# Side-chain preferences of a minibinder for a bacterial YdhG-like protein

A tryptophan in a loop marks this site on a bacterial YdhG-like domain-containing protein, alongside a phenylalanine, a methionine and several lysines.

Target sequence: MSQNPDVDAWMSAYDNPQKDLVQAVRMAILQADDRVAECIKWQAPTFTYKGNIASFFPKAKKHASLMFHKGAEIPGDFPSLEGDGKEARSMKFADLEDLAAKREELETIILAWIEMKG

Starting binder, 63 residues: SKEEEKKLIEKLKFLKEDLKILLKHIRDYLKYKKSGNEEKAKYSLEDIKEFFIMIVIFYKELD

Co-folded model of the target and the binder:
């Protein structure tokens, strides 16, 4: 696990209805592969491997919401990646049940990014 | 409705905060270019680009 104390501190101070769900999504991403690192960028938890993978939208209140910065470039068919832009995609989680339903897809996205970046 | 108006006002306050952060990245870029620090200027430019995209995506629907 590559937990970063700066992200831990950010999570501790995070005052949002989705705090526990955001922490669960964070853990799922870090557990997908040991090579994933995390930091704070744009005042939000950001996951990296040879570039930015995804950042949370920290002000979202209805979902734990991720932006995949280059989501359009990640090889694969990922129904939960939303958006029609040239690069970025969003992925939303409504609750822990929704995270459980999407966990395998999330892990596959992370692994596909890592493979693409080599 | 009053609840919808409160949510809009809150979202606009969040947007204001995020725009201040974006402005900081722009000022950093200009500072580093002026001082000749091309490496840090490059990182600041990426911060501008990526954060602008995040702002657009999150605030696209003001409701």
């Amino acid at each position: 696990m590559s937990q970063n104390p700066d992200v831990d501190a950010w999570m501790s101070a995070y005052d949002n209805p989705q705090k526990d769900l955001v922490q669960a999504v964070r853990m799922a991403i870090l557990q997908a592969d040991d090579r994933v690192a995390e930091c704070i960028k744009w005042q939000a938890p950001t996951f990296t491997y040879k570039g930015n993978i995804a950042s949370f939208f920290p002000k979202a209140k209805k979902h734990a919401s991720l932006m995949f910065h280059k989501g359009a470039e990640i090889p694969g068919d990922f129904p939960s990646l939303e958006g029609d832009g040239k690069e970025a995609r969003s992925m939303k989680f409504a609750d822990l049940e929704d995270l459980a339903a999407k966990r395998e897809e999330l892990e596959t996205i992370i692994l596909a990014w890592i493979e693409m970046k080599g | 409705s009053k609840e919808e108006e409160k949510k809009l006002i809150e979202k606009l306050k969040f947007l204001k905060e995020d725009l201040k952060i974006l402005l900081k990245h722009i000022r950093d870029y200009l500072k580093y270019k002026k001082s000749g620090n091309e490496e840090k200027a490059k990182y600041s430019l990426e911060d501008i680009k990526e954060f602008f995209i995040m702002i657009v995506i999150f605030y696209k629907e003001l409701d």

Binder helix 1 pairs Glu10 with target Lys61, and Glu17 and Asp18 with target Lys59. Helix 2 lays hydrophobic side chains across target Trp42, Phe57 and Met67. All structures and binding changes here are computed, not measured. Each round makes substitutions in the template, the best binder so far, and they carry forward only where stated.

## Round 1: L23I + K33L

In the model, L23I + K33L renders the binder stickier toward the target. Neither position makes steady target contact before or after, so the effect is presumably indirect. Binder Ile21 and His25 now rest against target Trp42, and binder Glu46 pairs with target Lys70. Both substitutions enter the template.

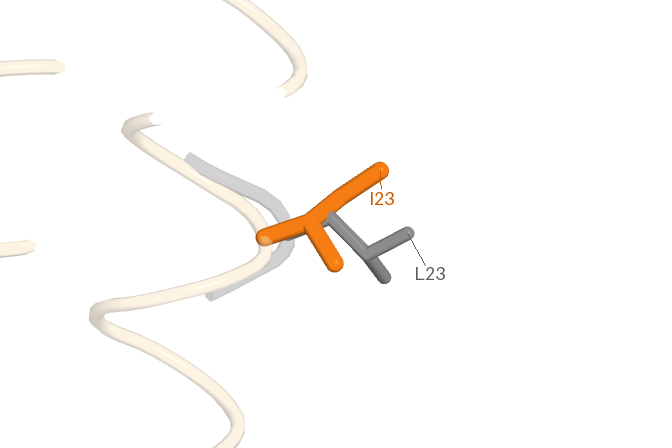
L23I, with the old side chain gray and the new orange; target residues, blue in close-ups, are too distant to appear here. Dashes in these pictures mark polar contacts in a single prediction; the text counts only contacts that most of the models share.

## Round 2: E10W + I53V + M54I

On this prediction, E10W + I53V + M54I would make binding far weaker. In the template, Glu10 pairs with target Lys61, Ile53 touches target Met67, and Met54 spans target Trp42, Ser55, Phe57, Met67 and His69. The variant cannot be placed reliably, so lost charge and shortened reach are only possible explanations.

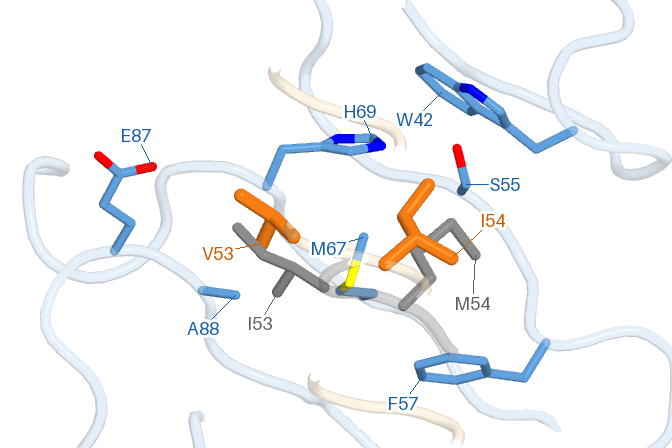
M54I + I53V, with target Trp42, Phe57 and Met67.

## Round 3: L8E + D18N + M54Y

The modeled complex suggests that L8E + D18N + M54Y greatly loosens binding. Binder Leu8 has no steady target partner, but Asn18 lacks the charge that paired with target Lys59, and rigid tyrosine may fit poorly where methionine flexes. No dependable binding geometry emerges to distinguish these causes.

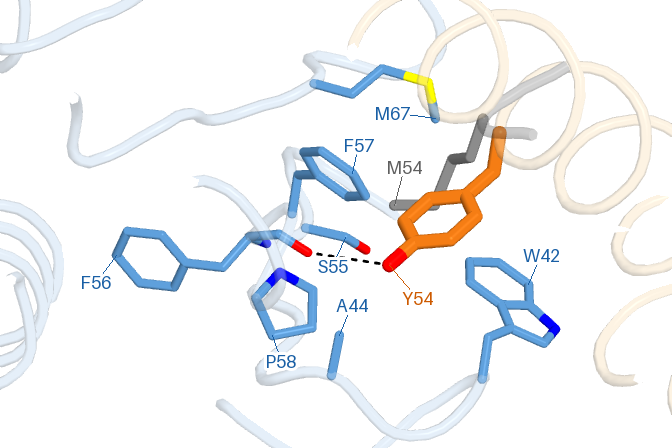
M54Y, with target Trp42, Ser55, Phe57 and Met67.

## Round 4: H25D + E50N

With H25D + E50N, predicted binding deteriorates relative to the template. Binder Asp25 only grazes target Trp42, where histidine packed, and binder Ile21 also loses that ring. Binder Asn50, shorter than glutamate, gives up the hydrogen bond to target Asn52. Either substitution could be responsible.

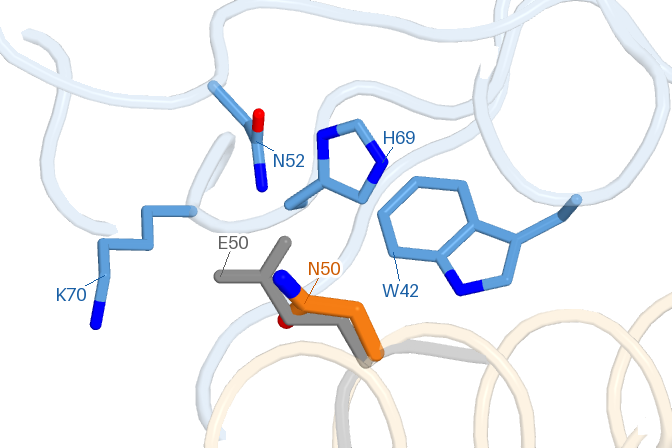
E50N, with target Trp42, Asn52, His69 and Lys70.

## Round 5: F14E + I21W + H25F

After F14E + I21W + H25F, the binder is expected to hold the target more loosely than the template does. Binder Glu14 still touches target Lys59, but binder Glu17 loses its salt bridge there. Binder Phe25 stays against target Trp42, while Trp21 keeps only target Gln43, perhaps because the larger rings crowd this loop.

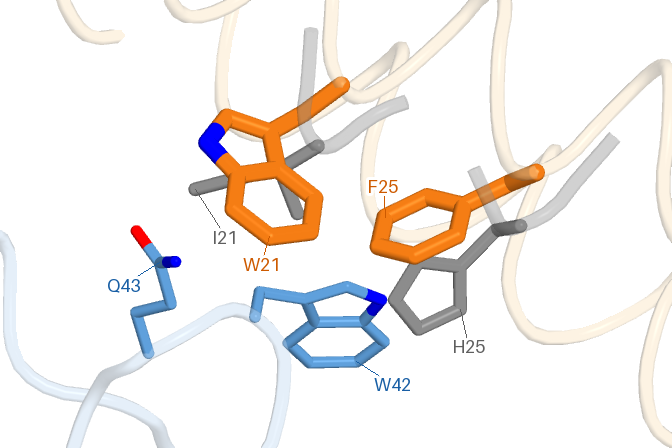
I21W + H25F, with target Trp42 and Gln43.

## Round 6: H25E + Y43E + L62Y

As modeled, H25E + Y43E + L62Y makes the binder much stickier. Binder Tyr62 reaches target Phe57, Ala60, Ser65 and Lys92, where leucine made no lasting contact. Binder Glu25 replaces histidine's packing against target Trp42 with a hydrogen bond, and binder position 43 stays outside the interface. The added aromatic surface and polar bond plausibly both help, and all three substitutions carry forward.

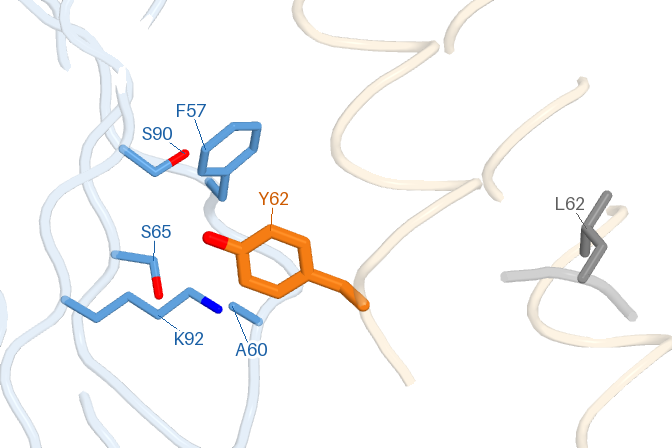
L62Y, with the old binder overlaid on the new pose beside target Phe57, Ala60, Ser65 and Lys92.

## Round 7: I53E + M54Y

I53E + M54Y is predicted to make binding far weaker. Binder position 53 trades hydrophobic contact with target Met67 for a place against target Ala88 and near Glu87, whose like charge probably repels it. Binder Tyr54 keeps target Phe57 and Met67 but loses Trp42 and Ser55.

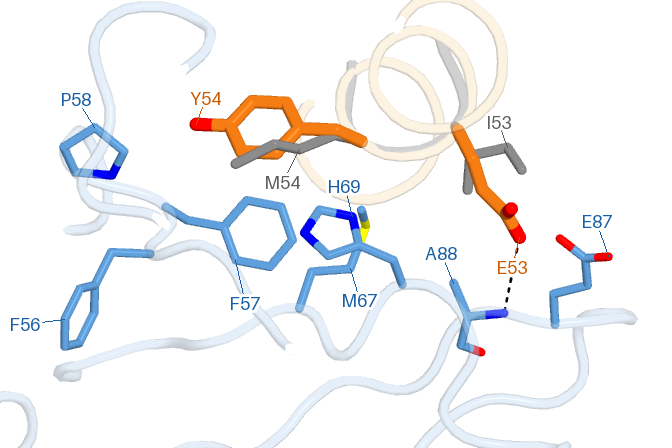
M54Y + I53E, with target Phe57, Met67, Glu87 and Ala88.

## Round 8: E25D + M54Q

The model suggests that E25D + M54Q loosens binding compared with the template. Binder Asp25 preserves the hydrogen bond to target Trp42, whereas Gln54 loses target Trp42 and Ser55, and binder Glu50 also leaves the tryptophan. Glutamine approaches methionine in length, but its amide may be too polar here.

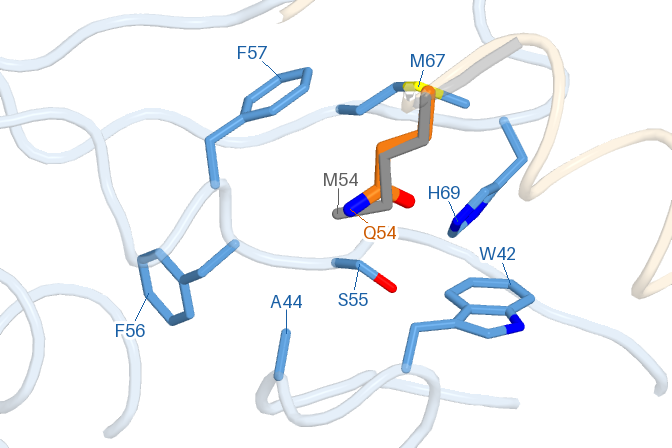
M54Q, with target Trp42, Ser55, Phe57 and Met67.

## Round 9: L8E + F58V

With L8E + F58V, computed binding improves on the template. Binder position 8 remains out of contact, while Val58 keeps target Phe57 and relinquishes Lys59 and Ala60. The smaller side chain may let helix 2 resettle: binder Ile57 gains target Met67 and binder Tyr59 gains target Phe57, although binder Ile53 and Met54 lose target Met67 and Trp42, respectively. Binder Glu25 now lies against that tryptophan without hydrogen bonding. Both substitutions are retained.

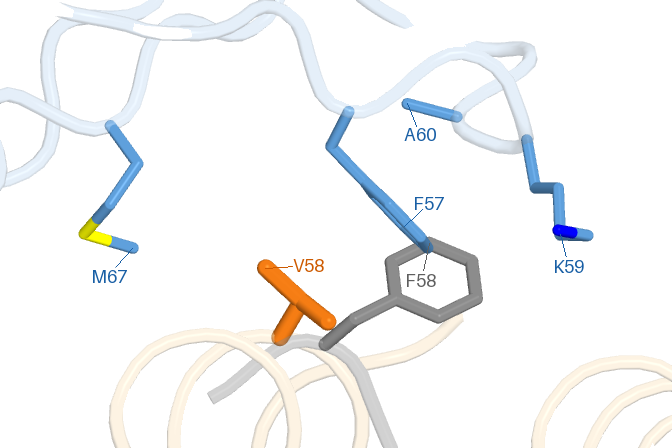
F58V, with target Phe57, Lys59, Ala60 and Met67.

## Round 10: K6E + I48V

After K6E + I48V, the binder is predicted to hold on about as tightly as the template. Neither position engages the target before or after, which may explain why a charge reversal and a shorter side chain are tolerated.

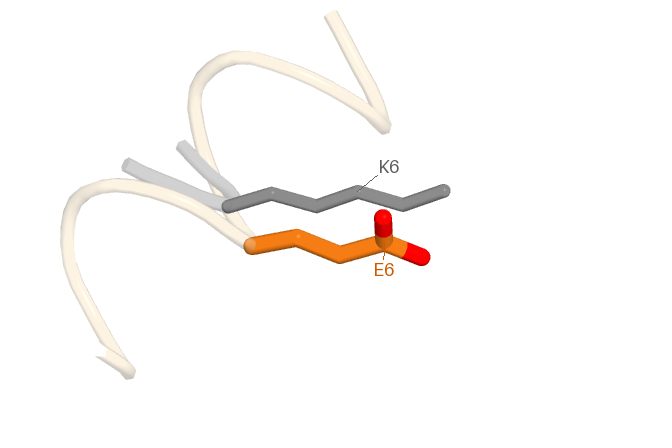
K6E, with no target residue near enough to draw.

## Round 11: E46Q + E50R + I53E

In the model, E46Q + E50R + I53E leaves the binder far less sticky. Template Glu46 and Glu50 both pair with target Lys70, and the substitutions neutralize one and reverse the other. Binder Glu53 again risks repulsion from target Glu87. These explanations rest on the template's geometry, since the variant's placement is uncertain.

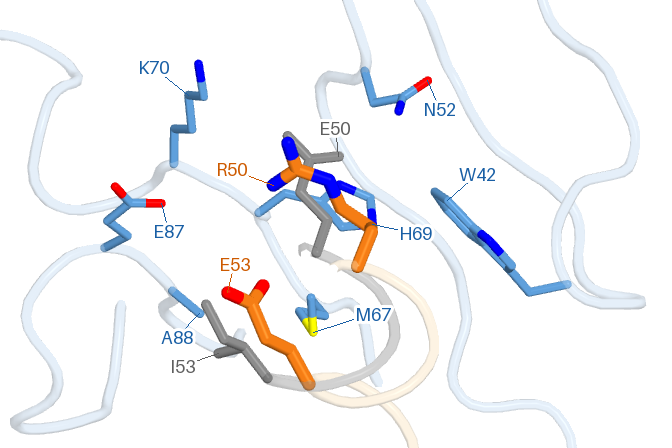
E50R + I53E, with target Asn52, His69, Lys70 and Glu87.

## Round 12: E10D + F14Y + E17D

On this prediction, E10D + F14Y + E17D would leave binding about the same. The shorter acids lose their salt bridges to target Lys61 and Lys59, while binder Tyr14 preserves packing against the latter. Binder Tyr62 gains packing and a backbone hydrogen bond at target Lys59, possibly compensating.

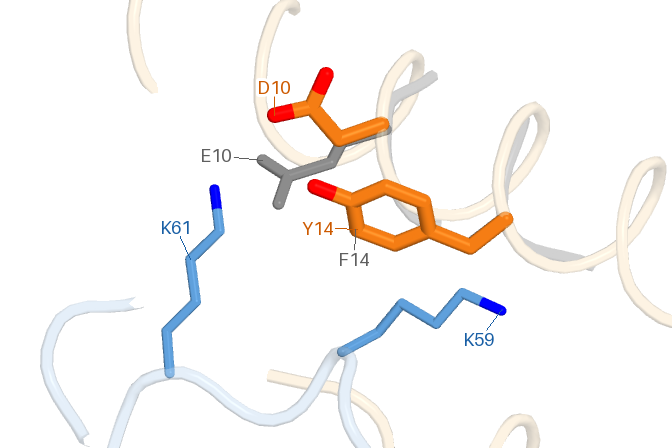
F14Y + E10D, with target Lys59 and Lys61.

## Round 13: E46Y + K49N + V58L

The modeled complex indicates that E46Y + K49N + V58L sharply loosens binding. Binder Tyr46 touches target Lys70 without glutamate's salt bridge, and binder position 49 stays out of contact. Binder Leu58 adds target Met67, but binder Met54 loses target Phe57. Lost charge pairing and disturbed packing could each contribute.

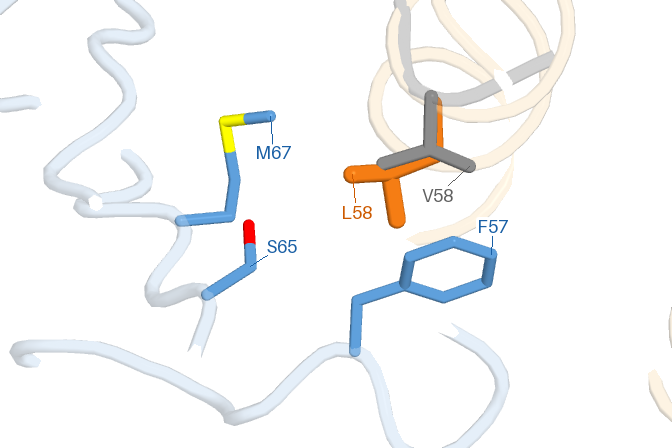
V58L, with target Phe57, Ser65 and Met67.

## Round 14: E4K + E38I

With E4K + E38I, predicted binding persists essentially unchanged. Neither the old nor the new side chains steadily touch the target, suggesting that acids away from the interface matter little.

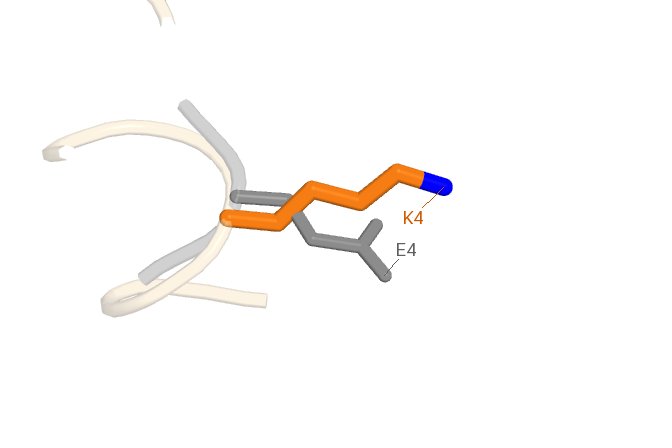
E4K, with no target residue within drawing distance.

## Round 15: D47N + Y62S

After D47N + Y62S, the binder is expected to hold on far more loosely. Binder Asn47 keeps the hydrogen bond to target Asn52 but loses the salt bridge to target Lys41, and the small Ser62 no longer reaches target Phe57. The binder shifts, with helix 1 gaining contacts at target Gln43 and abandoning its salt bridges to target Lys59 and Lys61.

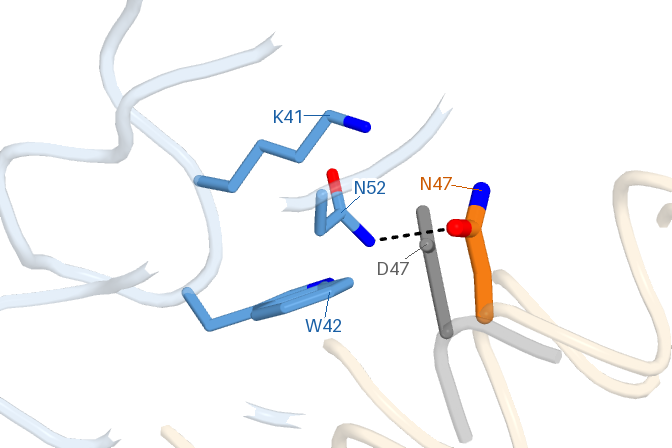
D47N, with target Lys41, Trp42 and Asn52.

## Round 16: S35A + F52Y

As computed, S35A + F52Y leaves the binder about as sticky as the template. Both changes are conservative, and neither position has a steady target partner in either design.

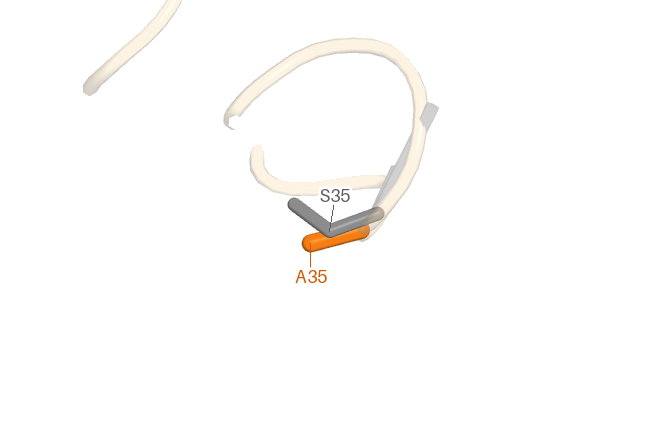
S35A, with no target residue close enough to show.

## Round 17: E25I + M54V

E25I + M54V is predicted to make binding much weaker. Binder position 25 loses target Trp42, and Val54 meets target Trp42 and His69 instead of Ser55, Phe57 and Met67. The binder moves, breaking the salt bridges from helix 1 to target Lys59 and Lys61. Short, branched valine may lack the reach to anchor it.

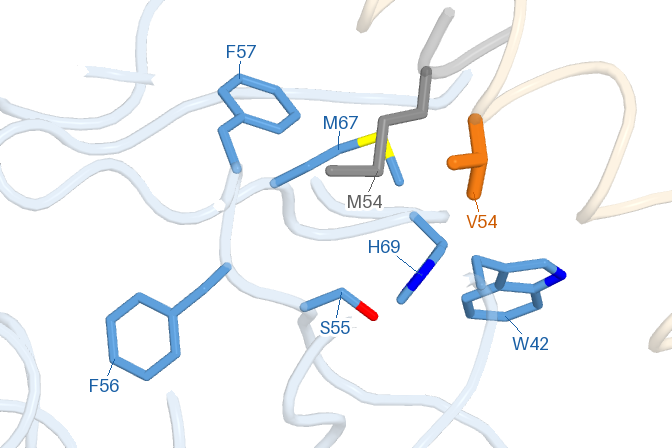
M54V, with target Trp42, Phe57, Met67 and His69.

## Round 18: E25T + E50D

The model suggests that E25T + E50D greatly loosens binding. Binder position 25 loses target Trp42, although Asp50 keeps glutamate's links to target Asn52, His69 and Lys70. The binder again shifts and forfeits the helix 1 salt bridges, perhaps because shorter side chains cannot hold the original alignment.

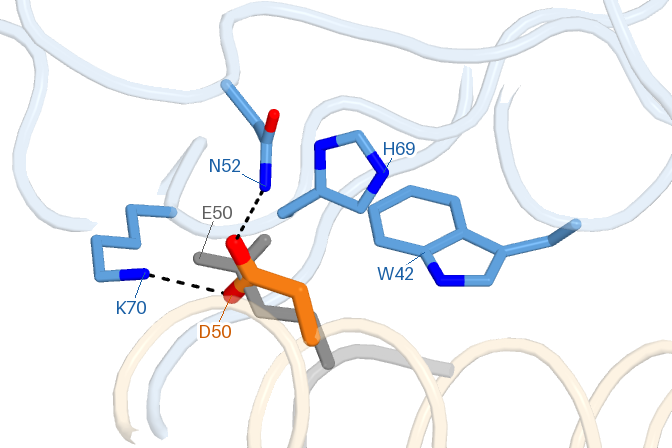
E50D, with target Trp42, Asn52, His69 and Lys70.

## The final design

The best design comes from round 9 and is predicted to bind far better than the start. It carries L8E + L23I + H25E + K33L + Y43E + F58V + L62Y.

Final sequence: SKEEEKKEIEKLKFLKEDLKILIKEIRDYLKYLKSGNEEKAKESLEDIKEFFIMIVIVYKEYD

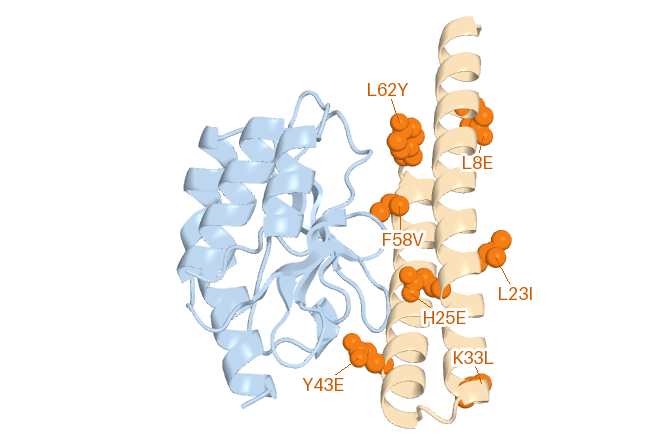
The final complex, with the target pale blue, the binder pale orange and side chains that differ from the start as orange spheres.

## What the target wants

The predictions favor a hydrophobic center bordered by acids, although no substitution is tested alone. Over target Phe57 and Met67, they favor the binder's flexible Met54, aliphatic Ile57, compact Val58 and aromatic Tyr59 and Tyr62. Target Trp42 is well served by binder Ile21, Phe51 and the long Glu25.

At the border, they favor binder Asp47 facing target Lys41, and binder Glu46 and Glu50 facing target Lys70. Binder acids at 10, 17 and 18 complement target Lys59 and Lys61, with shortening at 10 and 17 tolerated alongside F14Y.

The predictions disfavor designs that replace binder Met54 with a branched, aromatic or polar residue, remove the charges at binder positions 46, 47 or 50, shorten binder Glu25 or Tyr62, or put an acid at binder position 53 near target Glu87.